Student: The target is the nematode RNA polymerase II subunit A C-terminal domain phosphatase SSU72, possibly just one domain of it: MNKSKNSSENEVSKGKLRFSVVCSSNMNRSMEAHAMLQKKGFNVRSFGSGSQVKLPGPSPTVHNIYSFSTPYEEIYQDLVAKDKNLYTQNGLLNMLDRNRRVKPHPERFQEYKGLSDVIICCEERVYDQKKKEDKCLNIIPTFSPLDVRKLLI

The starting binder is a nanobody of 120 residues: EVQLVESGGGLVQPGGSLTLSCAASGSISSILYTAWYRQAPGKKRELVAEIDIAGEIRYMDSVKGRFTISRDNAKNSVYLQMNSLRAEDTAVYYCAAGPLGSELFGMSHWGQGTLVTVSS

A model of the two together, with the target as the first chain:
């Protein structure tokens, strides 16, 4: 059996497993992982594990806070209205533009009723939290050198 | 165009501290990740710390608890506070930035580096 056929078998395996990628706010790392895994043919969903969506504001102590029900498009337009130049310059509008092309709004992992075969934790706090709640059989921390790229091999 | 300029390197004794700074010039609107890498003589360049636009941070295992990365988005600056320095931390430290995570696609922008030497 040659290696090109192994690539085909890997794609079938990707389609069988249900991947959940989780960060705090479902804004950057989990959305990057979601977009990449989905493009590679994985069955993937993404989530945040925090209580609210928290984004940087105009200073280190001032934040932009949203609920998980707020669409990425609405967050985008809110930041444009607040300070288009700042949020263009700091990259938040670029991040939200990627997000709105993947799905309409952030989702909270604690509210998800579906099944996950593999949970990829994109942040150390997320991993620590999931260890304490309920176990999923395959929780993978990605806050160390192990990251999404290693899953694609 | 984005340019990254590192500063703050130097000679320090074991157990000492240094703060590295990285100033970005130009627009960083497509930059979602910033990071510090280092390269010791004869070794491959390795990720030291990475922070993203949402404030999520990663460290290599050997620097956890000793190094702190931070980003001030309004000042277009990234910092690396290095404490409890050891001889094996001797390297050229590079600031890097890009639109995607460092281990997935590599960084698109690199500074010229700043030398850190930890020696008695």

Where does it sit on the target?

Tutor: On a largely helical surface. Binder Y33, E50, D52 and E56 gather around target R29, with target N28 and E32 alongside. Binder S29, L32 and I53 lie against the target stretch from T88 to M95, and CDR3 reaches target E32, M36 and R149. Numbering runs sequentially along each chain, with no antibody scheme. Every structure and outcome here is a computer prediction, not a measurement.

Student: For the first round, what does I to V at position 53 do to affinity for the target?

Tutor: It raises predicted affinity greatly, and this variant becomes the parent sequence, the best so far and the basis for the next substitution. In CDR2, isoleucine rests against target N90, L92 and M95. Valine keeps L92 and M95 but trades N90 for N28 and G91, while binder E56 stops packing against target R29. Being one carbon smaller and still hydrophobic, valine probably settles more snugly into this patch.

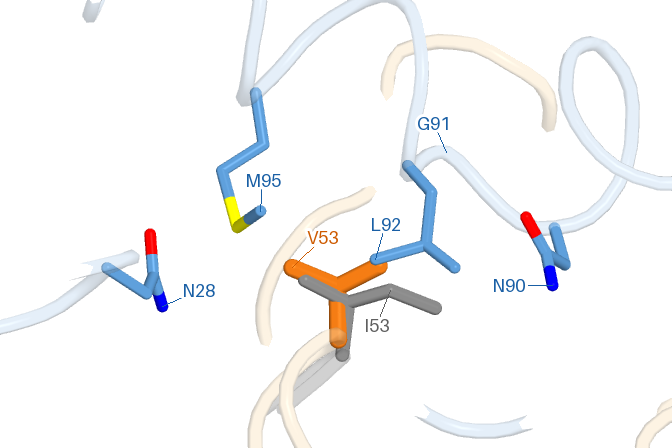
I to V at position 53, with the old side chain gray, the new one orange, and target N28, N90, G91, L92 and M95 blue. Throughout, dashed lines are the polar contacts of just the one model drawn; some don't hold up in repeat predictions, and the text doesn't count them.

Student: True or false: with E to D at position 103, the binder holds less tightly than the parent sequence does.

Tutor: False; predicted binding is roughly equal, and the parent sequence stays. This CDR3 glutamate lies against target F143. The shorter aspartate instead hydrogen-bonds to target S144 and touches L146, but comes near the like charge of D147. Elsewhere, binder D72 meets target P60, and binder Y33 loses its packing with target E32. The gains and losses seem to cancel.

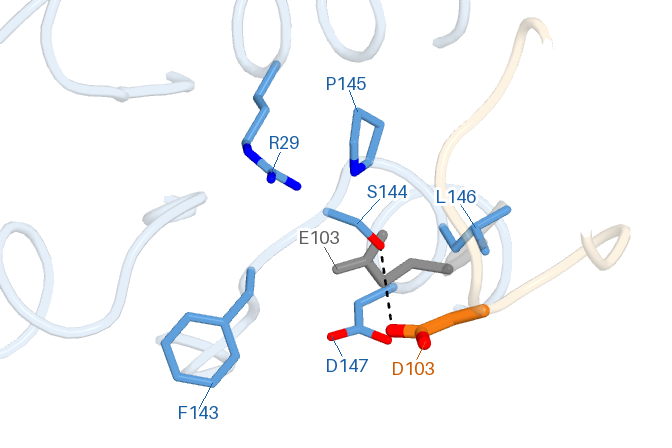
E to D at position 103, with target F143, S144, L146 and D147.

Student: Does R to E at position 58 impair binding to the target?

Tutor: No, it improves predicted binding, and E58 joins the parent sequence. The CDR2 arginine only grazes target R29 and F143, placing one positive charge beside another. Glutamate forms a salt bridge with that R29, so a likely repulsion gives way to an attraction.

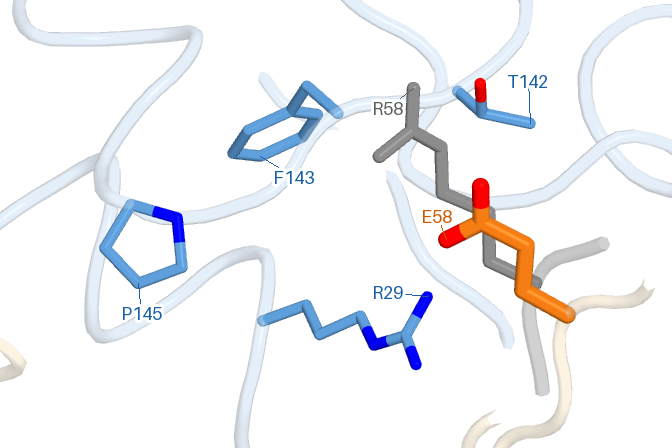
R to E at position 58, with target R29, T142, F143 and P145.

Student: Does V to N at position 53 weaken the interaction?

Tutor: Yes, it weakens the modelled interaction severely, so valine stays. Valine nestles among target N28, G91, L92 and M95, whereas the asparagine variant cannot be placed reliably on the target. A polar amide is plausibly a poor partner for leucine and methionine, since burying it costs hydrogen bonds to water.

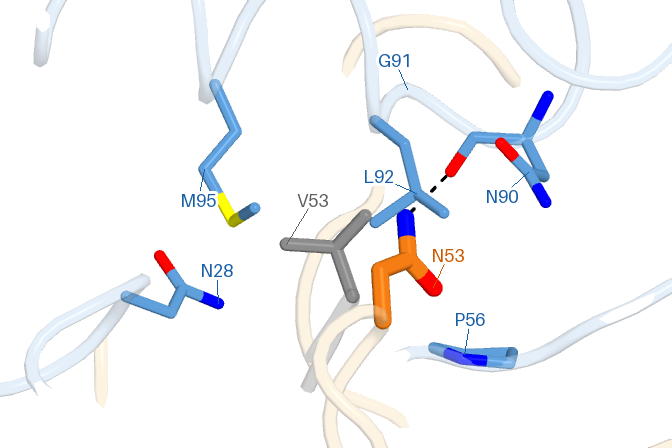
V to N at position 53, with target N28, G91, L92 and M95.

Student: If we change I to Y at position 31, do we lose affinity?

Tutor: Yes, predicted affinity falls steeply, and the substitution is dropped. This CDR1 isoleucine only brushes target N90 and G91, and tyrosine finds no lasting partner. Binder E56 gains a hydrogen bond to target S25, but binder I28 and S29 lose their packing with target Q89 and T88, and binder N73 loses its hydrogen bond to the backbone of target G57. The bulky ring may displace the loop.

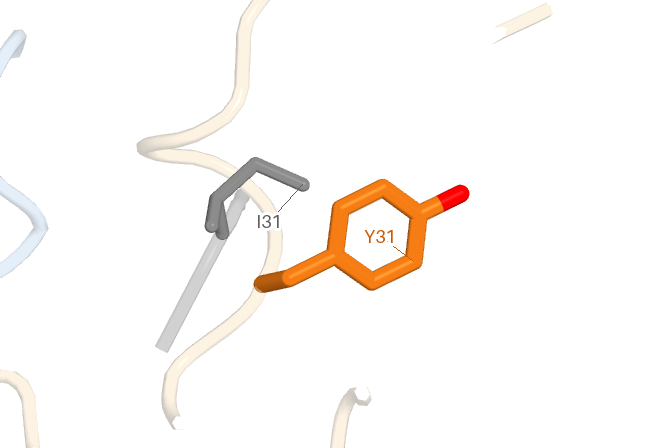
I to Y at position 31, with no target residue near enough to be drawn.

Student: How does S to T at position 102 change affinity?

Tutor: It probably leaves it unchanged, going by the prediction, so serine remains. Serine, in CDR3, skims target R149, while threonine, with its extra methyl group, leans on both L146 and R149. That added contact brings no evident benefit.

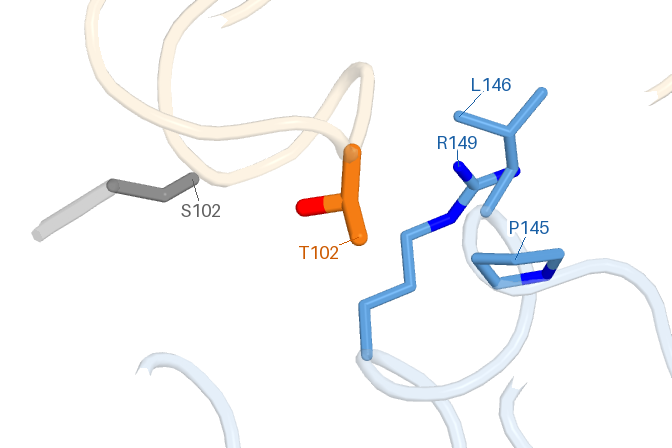
S to T at position 102, with the old binder laid onto the new pose beside target P145, L146 and R149.

Student: What does V to Q at position 53 do to affinity?

Tutor: It reduces predicted affinity sharply, and the parent sequence is unchanged. In place of valine's fit against target N28, G91, L92 and M95, there is no trustworthy arrangement to inspect. Glutamine is longer than asparagine and also fails, which suggests that their shared polarity is part of the trouble.

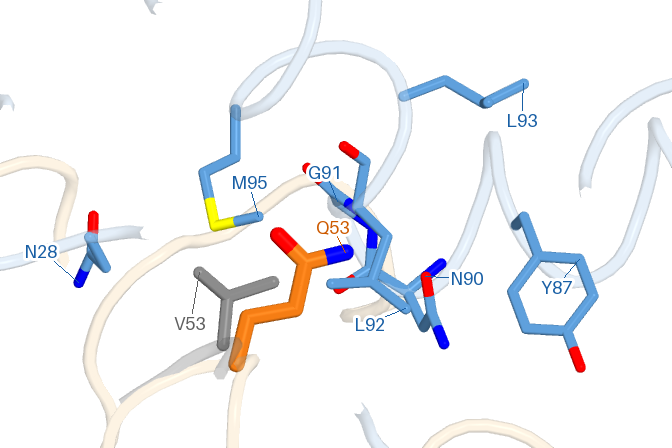
V to Q at position 53, with the variant laid onto the earlier design's pose among target N28, G91, L92 and M95.

Student: True or false: the variant with Y to T at position 33 binds less tightly than the parent sequence.

Tutor: True, it is predicted to bind far less tightly, so tyrosine is kept. From CDR1, tyrosine hydrogen-bonds to target N28 and E32 and lies against R29 and E32. Threonine scarcely reaches N28, and the hydrogen bond from binder N73 to the backbone of target G57 disappears too. Threonine has a hydroxyl, but apparently lacks the reach and broad surface that the ring provides.

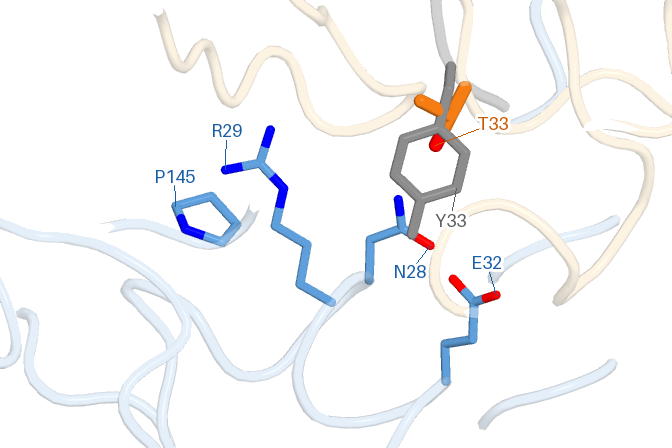
Y to T at position 33, with target N28, R29, E32 and P145.

Student: Does I to S at position 31 impair binding?

Tutor: Yes, computed binding is badly impaired, and isoleucine stays. The serine variant has no dependable placement, and isoleucine's faint contact with target N90 and G91 does not explain so large a loss. Since both a larger and a smaller replacement fail, I31 may support the shape of CDR1.

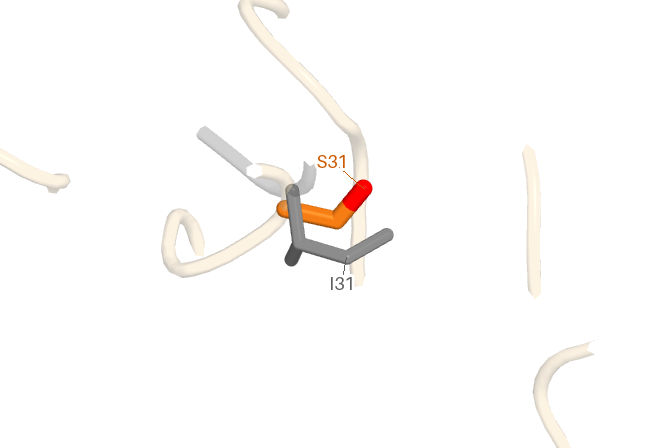
I to S at position 31, with no target residue within drawing range.

Student: Does D to Y at position 52 weaken the interaction?

Tutor: Yes, the predicted interaction is much weaker, so aspartate is retained. This CDR2 residue packs against and hydrogen-bonds to target N28, and forms a salt bridge with target R29. With tyrosine, the binder's position becomes uncertain. The substitution removes the negative charge and adds a ring that may not fit, and this round cannot separate those effects.

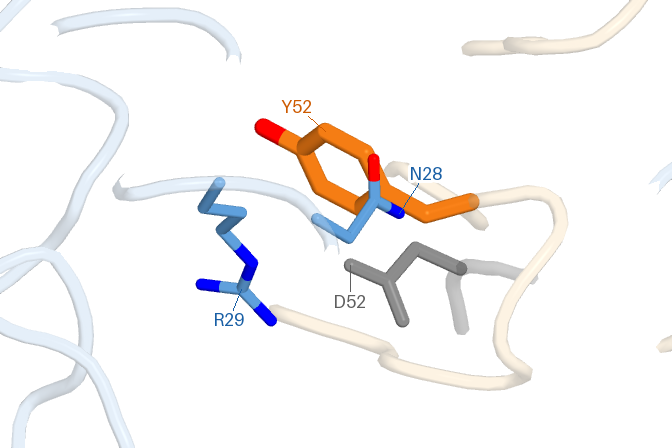
D to Y at position 52, with target N28 and R29.

Student: If we change S to V at position 29, do we lose affinity?

Tutor: Yes, expected affinity falls a long way, and serine stays. In CDR1, it sits against target T88 and makes a backbone hydrogen bond with target N94. The valine variant yields no convincing complex. Its branched side chain might crowd the close approach that this bond needs.

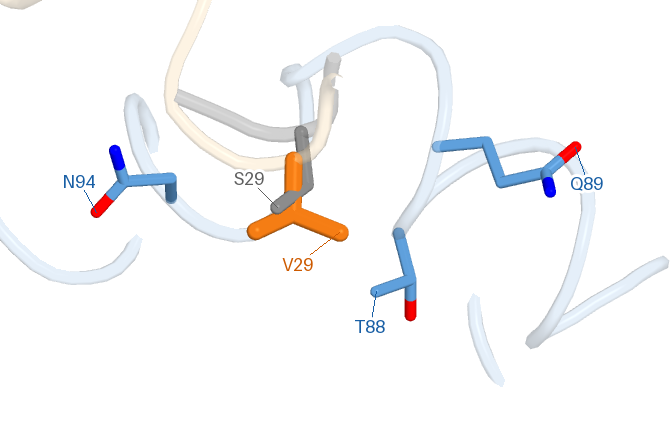
S to V at position 29, with target T88, Q89 and N94.

Student: How does I to T at position 28 change affinity?

Tutor: It raises it, according to the prediction, and T28 enters the parent sequence. Isoleucine at this CDR1 position simply rests on target Q89, while threonine hydrogen-bonds to that residue's backbone. Threonine keeps a branched shape and adds a hydroxyl, which likely suits a polar backbone better than hydrocarbon alone.

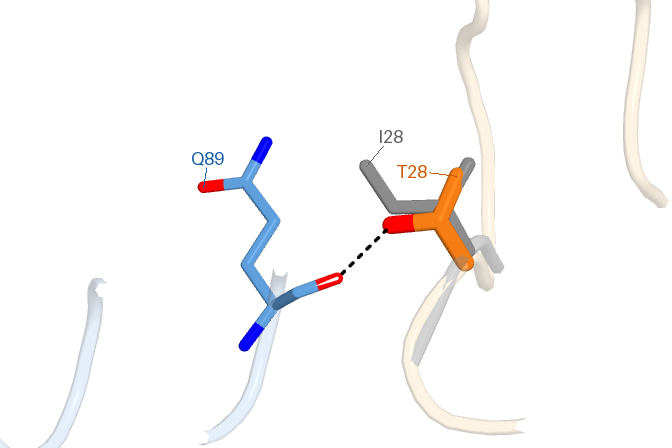
I to T at position 28, with target Q89.

Student: And what does T to Y at position 28 do to affinity?

Tutor: It reduces modelled affinity greatly, so threonine remains. The hydrogen bond to the backbone of target Q89 is gone, leaving only a glancing touch. Tyrosine's hydroxyl sits at the far end of a rigid ring, presumably too far out to make the same bond.

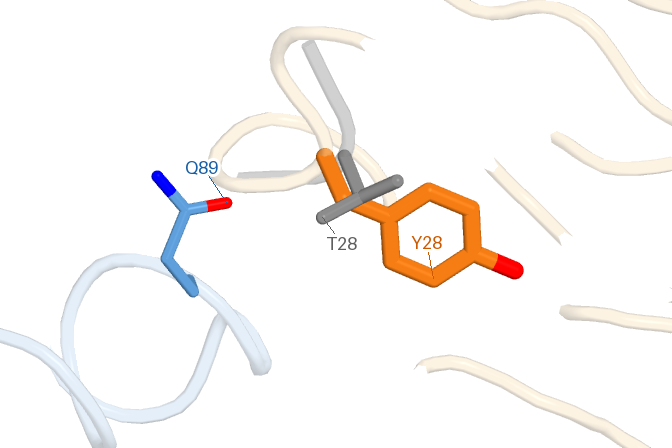
T to Y at position 28, with target Q89.

Student: True or false: L to P at position 104 makes the binder hold less tightly than the parent sequence.

Tutor: False; computed binding is about equal, and leucine stays. In the parent sequence, this CDR3 leucine lies against target K150 and I153. Proline keeps I153 and exchanges K150 for R149. The loop seems to tolerate proline's restricted backbone, with one nonpolar contact standing in for another.

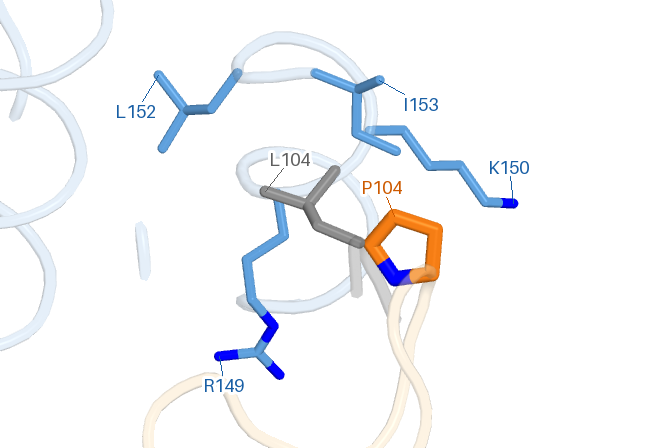
L to P at position 104, with target R149, K150, L152 and I153.

Student: Does V to I at position 53 impair binding of the current parent sequence?

Tutor: Yes, predicted binding is impaired, so valine is kept. Both residues touch target N28, L92 and M95, but isoleucine meets N90 where valine meets G91. The first round shows the same preference with a wider gap, which supports the idea that the smaller side chain fits better beside G91.

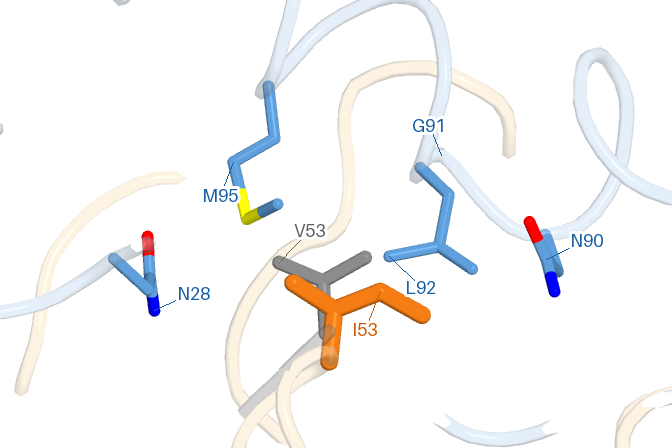
V to I at position 53, with target N28, N90, G91, L92 and M95.

Student: Which variant ranks highest overall?

Tutor: The one combining I to T at position 28, I to V at position 53 and R to E at position 58. It is predicted to bind far better than the starting design, and its interface is modelled with confidence: EVQLVESGGGLVQPGGSLTLSCAASGSTSSILYTAWYRQAPGKKRELVAEIDVAGEIEYMDSVKGRFTISRDNAKNSVYLQMNSLRAEDTAVYYCAAGPLGSELFGMSHWGQGTLVTVSS

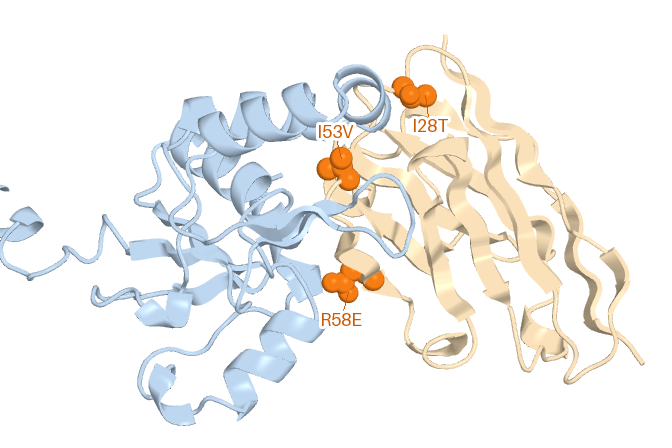
The whole final complex, with the target pale blue, the binder pale orange, and the side chains that differ from the start as orange spheres.

Student: So what does this target want from a binder?

Tutor: The predictions favor acidic side chains around target R29, supplied by binder E50, D52 and E58, although E50 is never varied here. They favor tyrosine at binder position 33 to reach target N28 and E32, and a compact hydrophobic valine at 53 against target G91, L92 and M95. In CDR1, they prefer threonine at 28 for the backbone of target Q89, a small serine at 29, and isoleucine at 31 despite its slight contact. CDR3 positions 102 to 104 look more forgiving, on the evidence of one substitution each.

They disfavor arginine at binder position 58, polar amides at 53, tyrosine at 28, 31 or 52, valine at 29, and small polar replacements at 31 or 33. Even isoleucine at 53 costs predicted affinity, so size appears to matter there as well as hydrophobicity.